Q: What is the target, and where is its site?

A: It is a globin from Nitrospirota, and the site is a mostly helical surface with an adjoining loop. All structures and outcomes here come from computation, not from an assay.

Q: The target's sequence is: MSDVLKSFQRVRHQGLAEKFYEALLQADPRIKMMFKNTNFERQRELFVHGVLMLIEYANGKTLGEMAIKRLGELHSRRKMSVPPDLYPIWVNCLVETLAKLDPEFSPALDRQWRETLQKGLDVMTRMY

The starting antibody Fv is: VH: EVQLEQSGAELMKPGASVKISCKATGYIYPFLFIEWIKQRPGHSLEWIGEIDVVIGTTYYNEKVKGKVTFTADASSNTAYMQLSSLTSEDSAVYYCARSLVTTKYWGQGTTLTVSS VL: DIELTQSPATLSVTPGDSVSLSCRASQSIKDNLHWYQQKSHESPRLLIKYASTSVSGIPSRFSGSGSGTDFTLSINSVETEDFGVYFCQQVRNLQRTFGGGTKLDIK

Predicted starting complex, target first:
């Protein structure tokens, strides 16, 4: 099991999704507007699912590969038109939240998380 | 809505093994985490562990190592818990629950009775 | 393991009373505490998450407070349907644990 997956399992039950969205909605006015009519109970489940897909993709799993291609299409100009310049903001909010929650968080784990997330987000960016 | 259906009650003899199932239905994501909880009559809830149904990764309470084995069938969204070498201390209601963000969705429970 | 101590073990009240149930952790768990209700012959039901956050579909008479080691579940104006057992659960680490429970009985 990768260090990133172990980190995620430690914090998944500590309110990761809730604290993440608190940070995300404050980070950029475009993001706050995109979520104005959102059911956050469901959105928090989709968030957990999306993070797992990014981890699985980075670990070379077929399920992760299929999922990231689907997420890339949904976020592309053909569907929801989520600008890829929002992805760095999303990553920063997630990693800053992880740093507050994970007692084993370190500069090494920060780098591992960012590298892991970036692999799938690069695919989604190219699919825009 | 997510629903968890567990297999029916079991009456077993000491020394036997039993396998309890938990099938998730309703709105299901590609990932499904099922945790298992034990409750002996008149006692509190005891966390046994959890399984990622899709990947098969398992996490056990240290106190149940050697007693409990989790397995899963991702194609049917079903988790299984096997209890081995049954004793009267294993007599309990066993719940499965979905643990993606919080533990909101619970199965109905499976009563296991171990008697000589 | 992180131990959770619930008190009192049993609480006898008349419908309409307001009550408070205590859960104390053996070490700080921040806000990583959930409250559950279990009625006779039923599965547990999540009432409060992360010490004080409401859960959809739960009556507003249920509320939670506390952080660190000392936590309280409050029930304002107990109704006949509220009798049962209440459990706290810590989720601070992977080895999740429950308290011993508080039984809420009719007086």
């Amino acid at each position: 099991m990768s260090d990133v997956l172990k980190s995620f399992q430690r914090v998944r039950h500590q309110g990761l999704a809730e604290k993440f969205y608190e940070a995300l909605l404050q980070a950029d006015p475009r993001i706050k507007m995109m979520f104005k009519n959102t059911n956050f109970e469901r959105q928090r489940e989709l968030f957990v699912h999306g993070v797992l897909m990014l981890i699985e993709y980075a670990n070379g799993k077929t399920l992760g590969e299929m999922a990231i291609k689907r997420l890339g299409e949904l976020h592309s100009r053909r569907k929801m038109s989520v600008p890829p310049d929002l992805y760095p903001i999303w990553v920063n909010c997630l990693v800053e939240t992880l740093a507050k929650l994970d007692p084993e968080f370190s500069p090494a784990l920060d780098r591992q998380w960012r590298e892991t997330l970036q692999k799938g987000l690069d695919v989604m960016t190219r699919m825009y | 809505e997510v629903q968890l259906e567990q297999s029916g009650a079991e009456l077993m003899k000491p020394g036997a093994s039993v396998k309890i199932s938990c099938k998730a239905t309703g709105y299901i994501y590609p990932f499904l985490f099922i945790e298992w909880i034990k409750q002996r009559p008149g006692h509190s809830l005891e966390w046994i562990g959890e399984i990622d149904v899709v990947i098969g990764t398992t996490y056990y309470n240290e106190k149940v190592k050697g007693k409990v084995t989790f397995t899963a069938d991702a194609s049917s969204n079903t988790a299984y818990m096997q209890l081995s070498s049954l004793t009267s201390e294993d007599s309990a209601v066993y719940y499965c629950a979905r643990s993606l963000v919080t533990t909101k969705y619970w199965g109905q429970g499976t009563t296991l009775t171990v008697s000589s | 393991d992180i131990e959770l101590t619930q008190s009192p073990a049993t609480l006898s009240v008349t419908p309409g009373d307001s009550v408070s149930l205590s859960c104390r952790a053996s070490q700080s768990i921040k806000d990583n505490l959930h409250w559950y209700q279990q009625k006779s012959h039923e599965s547990p039901r999540l009432l409060i998450k992360y010490a004080s956050t409401s859960v959809s579909g739960i009556p507003s008479r249920f509320s939670g407070s506390g952080s660190g080691t000392d936590f309280t579940l409050s029930i304002n104006s107990v109704e006949t349907e509220d009798f049962g057992v209440y459990f706290c659960q810590q989720v601070r680490n992977l080895q999740r644990t429950f308290g011993g429970g508080t039984k809420l009985d009719i007086k």

How are residues named?

A: HC and LC mark the heavy and light chains, each numbered sequentially. Unprefixed residues are the target's.

Q: HC Tyr29, in CDR-H1, hydrogen-bonds to Glu45 and rests against Leu46 and His49. My budget only covers predicted gains. Does HC Tyr29→Asn qualify?

A: It doesn't; predicted binding is flat. The asparagine only grazes Glu45 and Leu46, so the ring seems dispensable, though new hydrogen bonds elsewhere may compensate. The starting design remains the current lead.

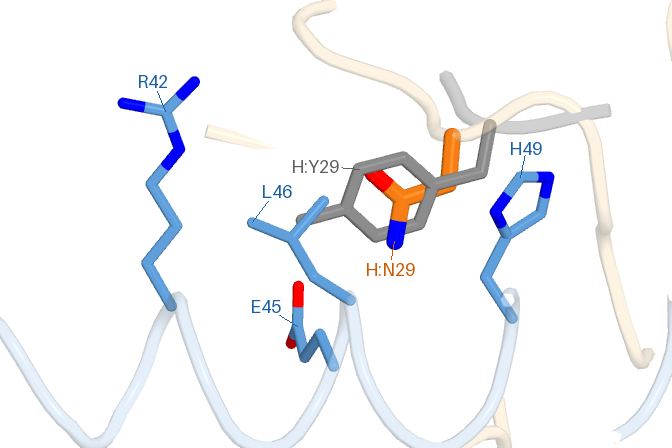
HC Tyr29→Asn near Glu45, Leu46 and His49, with the old side chain gray, the new one orange and target residues blue. Each close-up shows one of several predicted models, with close polar atoms joined by dashes; only those that persist from model to model count as bonds in the text.

Q: HC Tyr27 hydrogen-bonds to Arg42, HC Phe31 lies against His49, Leu52, Met53, Glu56 and Leu63, and HC Val101 touches Glu45. Is HC Tyr27→Phe + Phe31→Ile + Val101→Ser predicted to bind worse?

A: No, about equally, and the swaps are dropped. HC Phe27 and HC Ile31 make no lasting contact, while HC Ser101 hydrogen-bonds to Glu18. Gains and losses may cancel.

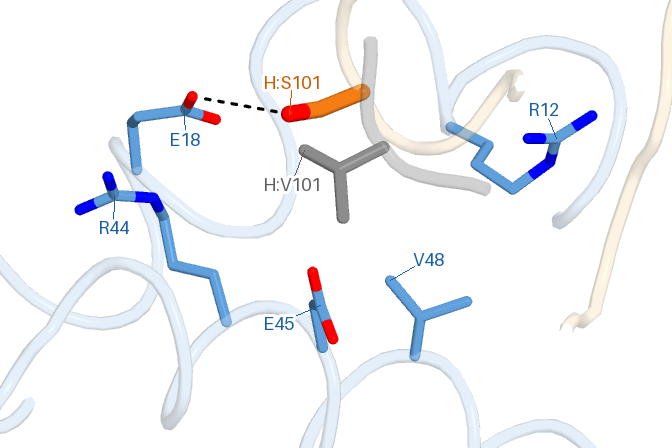
HC Val101→Ser with Glu18, Arg44 and Glu45.

Q: In CDR-H3, HC Arg98 forms a salt bridge with Glu45, which HC Val101 also touches. Does HC Arg98→Lys + Val101→Asn do anything to predicted binding?

A: Yes, it weakens it greatly. The model cannot place the antibody reliably, so contacts offer no explanation, and either swap could be responsible.

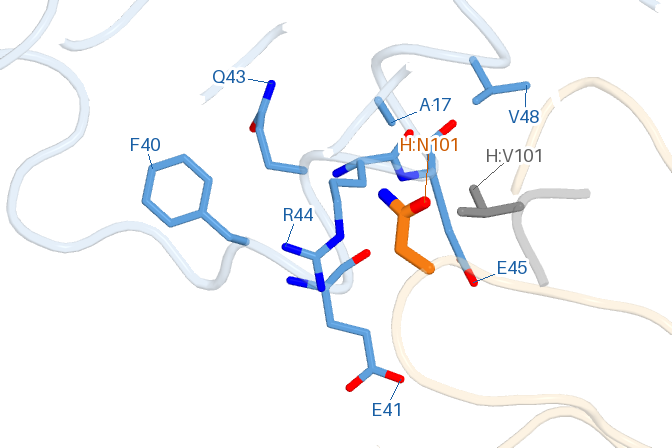
HC Val101→Asn, laid onto the earlier design's pose, near Glu41, Arg44, Glu45 and Val48.

Q: LC Arg92, in CDR-L3, hydrogen-bonds to Gln14 through both backbone and side chain. Is LC Arg92→His expected to bind more strongly than the current lead?

A: No, predicted binding weakens. Only the backbone bond survives, probably because histidine lacks arginine's reach.

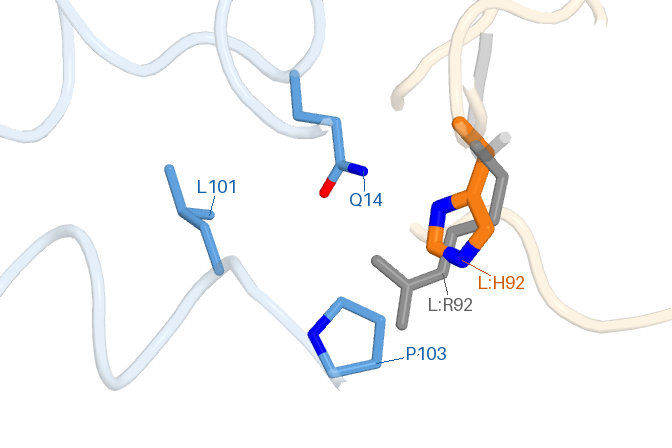
LC Arg92→His with Gln14, Leu101 and Pro103.

Q: LC Asn32 sits against Gln14, LC Leu94 against Gln9, and LC Arg96 hydrogen-bonds to His13 while lying near the like-charged Arg12. Does LC Asn32→Arg + Leu94→Ala + Arg96→Thr earn a place in my budget?

A: It doesn't; predicted binding falls sharply, and no dependable pose emerges. Crowding at Gln14 or lost contacts with Gln9 and His13 are plausible causes, but cannot be separated.

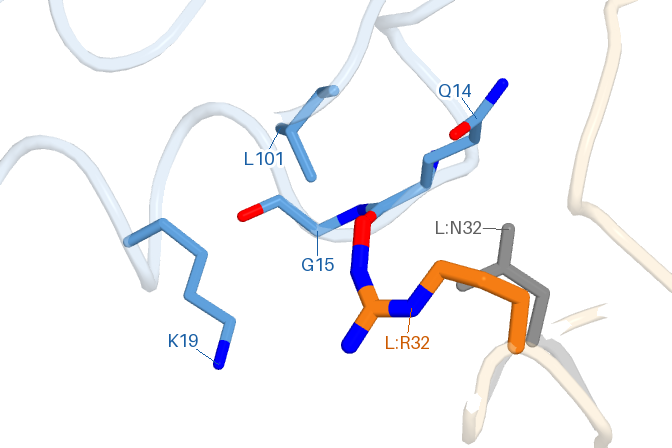
LC Asn32→Arg near Gln14, Gly15 and Lys19.

Q: HC Val101 touches Glu45, and LC Val91 leans on His13. Will HC Val101→Leu + LC Val91→Thr bind worse in the model?

A: No, better, and it becomes the current lead. The leucine reaches Arg44 and Val48, and its backbone hydrogen-bonds to His13. The threonine, shaped like valine, keeps its packing and adds a hydrogen bond to the His13 backbone. Together they seem to grip this loop more firmly, although HC Lys104 loses its salt bridge with Glu41.

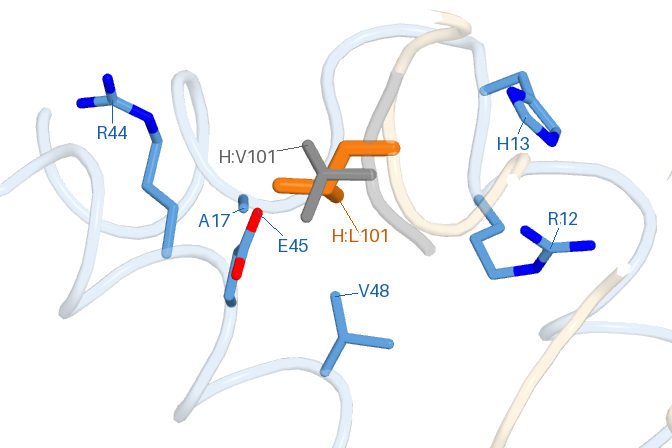
HC Val101→Leu with His13, Arg44, Glu45 and Val48.

Q: LC Asn32, in CDR-L1, rests on Gln14. Does LC Asn32→Ala affect predicted binding at all?

A: Yes, it weakens it a great deal. Alanine still touches Gln14, so the contacts don't explain the loss. Asparagine may help hold the antibody's loop in shape.

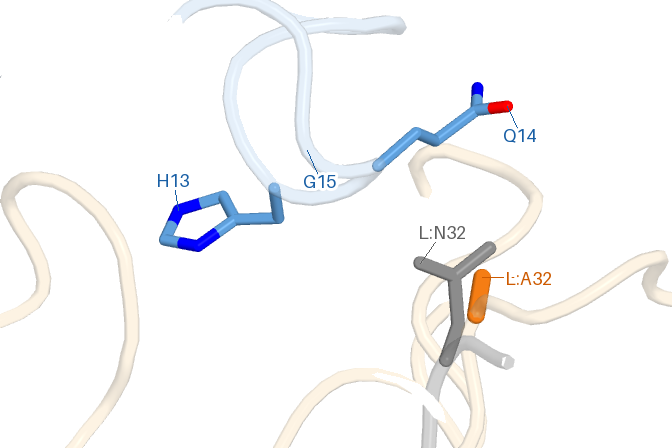
LC Asn32→Ala with His13, Gln14 and Gly15.

Q: At that same contact with Gln14, does LC Asn32→Gln give stronger predicted binding than the current lead?

A: No, it is far weaker, even though glutamine keeps the contact and adds a hydrogen bond to the Gln14 backbone. Since a smaller residue and a longer amide both fare badly, asparagine's exact geometry probably matters.

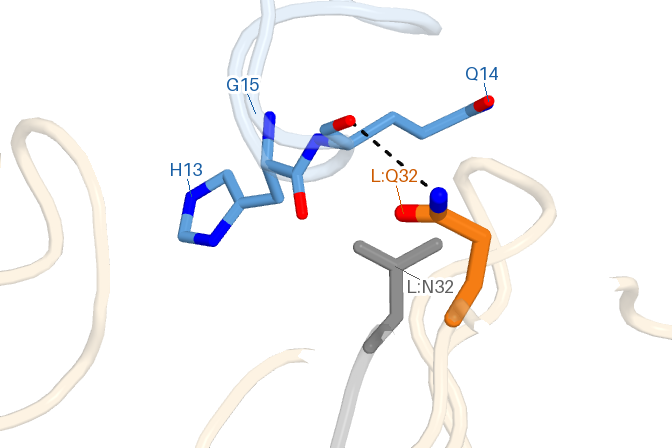
LC Asn32→Gln with His13, Gln14 and Gly15.

Q: HC Tyr59, in CDR-H2, covers Met1 and Gln9, while HC Leu101 meets Arg44 and Val48 and bonds to His13. Does HC Tyr59→Phe + Leu101→Gly qualify for the budget?

A: It doesn't; computed binding goes down. Phenylalanine keeps the packing and adds Leu5. Glycine retains the backbone bond but loses the packing, and HC Ser99 and HC Leu100 lose backbone bonds to His13 and Arg12. A looser CDR-H3 is one possible reason, though neither swap is isolated.

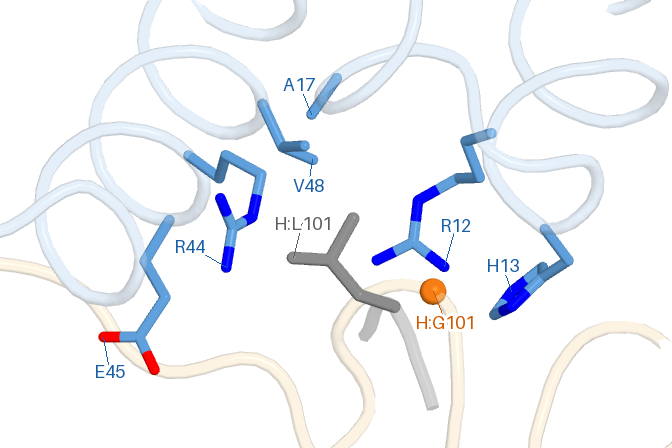
HC Leu101→Gly with Arg12, His13, Arg44 and Val48.

Q: In the current lead, HC Phe31 contacts His49, Leu52, Met53 and Leu63. Is HC Phe31→Asn expected to bind worse?

A: No, better, making it the current lead. Asparagine gives up the greasy contacts but hydrogen-bonds to His49, and HC Ile55 now reaches Met53. A polar partner for His49 appears to be worth more here than a broad aromatic contact.

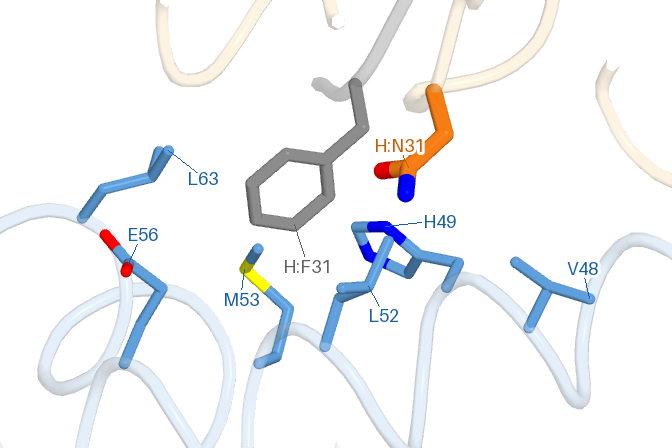
HC Phe31→Asn with His49, Leu52, Met53 and Leu63.

Q: HC Tyr27 hydrogen-bonds to Arg42, and HC Glu50 forms a salt bridge with Arg12. Does HC Tyr27→Glu + Glu50→Tyr change predicted binding?

A: Yes, it weakens it severely, leaving no trustworthy pose. Tyrosine is bulkier than glutamate and cannot balance the charge of Arg12, which may be the cause, but the other swap could contribute.

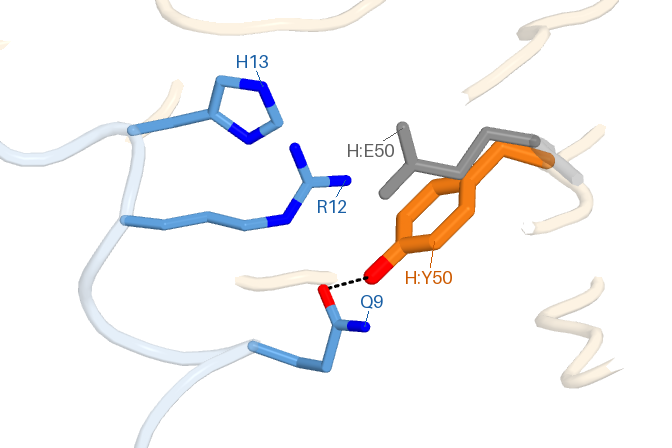
HC Glu50→Tyr near Gln9, Arg12 and His13.

Q: HC Phe33 lies against Arg12 and Leu52, and HC Arg98 pairs with Glu45. Does HC Phe33→Trp + Arg98→Lys outdo the current lead in predicted binding?

A: No, it is much weaker. Tryptophan keeps both contacts and adds Gln9, and lysine keeps the salt bridge, so the contacts give little explanation. Both designs with HC Lys98 fare badly, suggesting that arginine's shape matters beyond its charge, although that swap never appears alone.

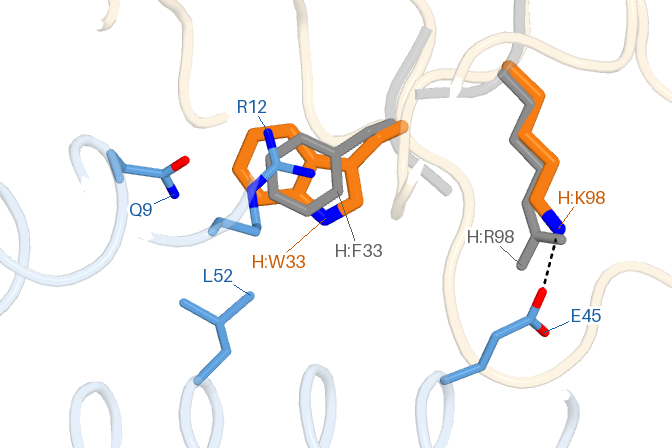
HC Phe33→Trp + Arg98→Lys with Gln9, Arg12, Glu45 and Leu52.

Q: HC Asn31 hydrogen-bonds to His49, HC Thr102 grazes His13, and LC Lys30 bonds to the Lys100 backbone. Is HC Asn31→Arg + HC Thr102→Asp + LC Lys30→Arg worth my budget?

A: It is; predicted binding goes up, and this is now the current lead. HC Arg31 keeps the His49 bond, lies along Leu52 and forms a salt bridge with Glu56. The other two swaps leave their own contacts unchanged, while HC Glu50 gains a bond to Gln9. The salt bridge is a plausible contributor, but the credit belongs to the set.

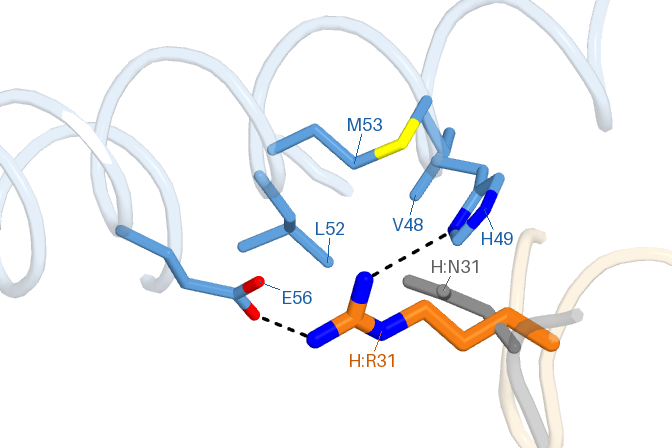
HC Asn31→Arg with His49, Leu52 and Glu56.

Q: HC Arg31 engages His49, Leu52 and Glu56, HC Asp102 brushes His13, and LC Arg96 hydrogen-bonds to His13. Is HC Arg31→Met + HC Asp102→Ile + LC Arg96→Leu predicted to bind worse?

A: Yes, far worse. Methionine touches His49, Leu52 and Met53 but has no hydrogen bond or salt bridge. The isoleucine and leucine hardly reach His13, and HC Ser99 and HC Leu101 lose their backbone bonds to it. Stripping polar partners from both regions probably costs more than nonpolar contact returns.

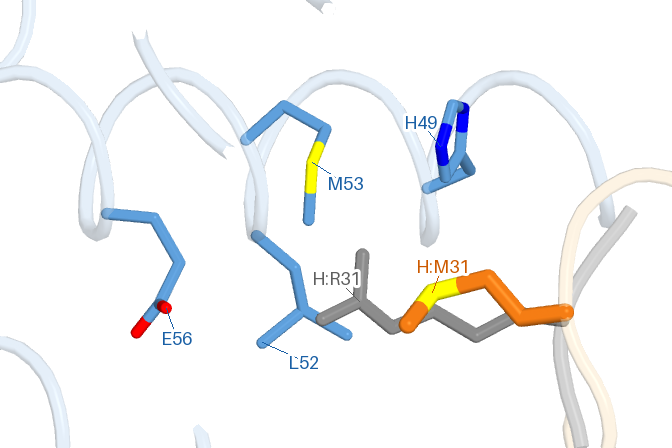
HC Arg31→Met with His49, Leu52, Met53 and Glu56.

Q: Which design is best overall?

A: The one carrying HC Phe31→Arg + HC Val101→Leu + HC Thr102→Asp + LC Lys30→Arg + LC Val91→Thr. It is predicted to bind far better than the start, with a confidently modelled interface.

Its sequence is: VH: EVQLEQSGAELMKPGASVKISCKATGYIYPRLFIEWIKQRPGHSLEWIGEIDVVIGTTYYNEKVKGKVTFTADASSNTAYMQLSSLTSEDSAVYYCARSLLDTKYWGQGTTLTVSS VL: DIELTQSPATLSVTPGDSVSLSCRASQSIRDNLHWYQQKSHESPRLLIKYASTSVSGIPSRFSGSGSGTDFTLSINSVETEDFGVYFCQQTRNLQRTFGGGTKLDIK

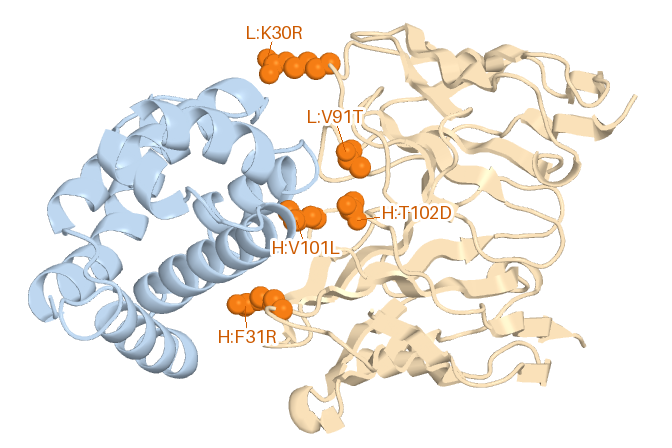
The whole final complex, with the target pale blue, the binder pale orange and side chains that differ from the start as orange spheres.

Q: What does this target want from a binder?

A: The predictions favor hydrogen bonds around Arg12, His13 and Gln14, supplied by the CDR-H3 backbone, LC Thr91, LC Arg92 and LC Arg96, with asparagine specifically at LC position 32. They favor keeping the salt bridges from HC Glu50 to Arg12 and HC Arg98 to Glu45. Leucine suits HC position 101, against Arg44 and Val48, and HC position 31 does best with a hydrogen-bond partner for His49, especially an arginine that also reaches Glu56. The ring of HC Tyr29 looks optional.

They disfavor resizing LC Asn32 or shortening LC Arg92. On the weaker evidence of combined swaps, they also disfavor replacing HC Glu50, HC Arg98 or LC Arg96, cutting HC Leu101 down to glycine, and trading polar contacts for purely hydrophobic ones.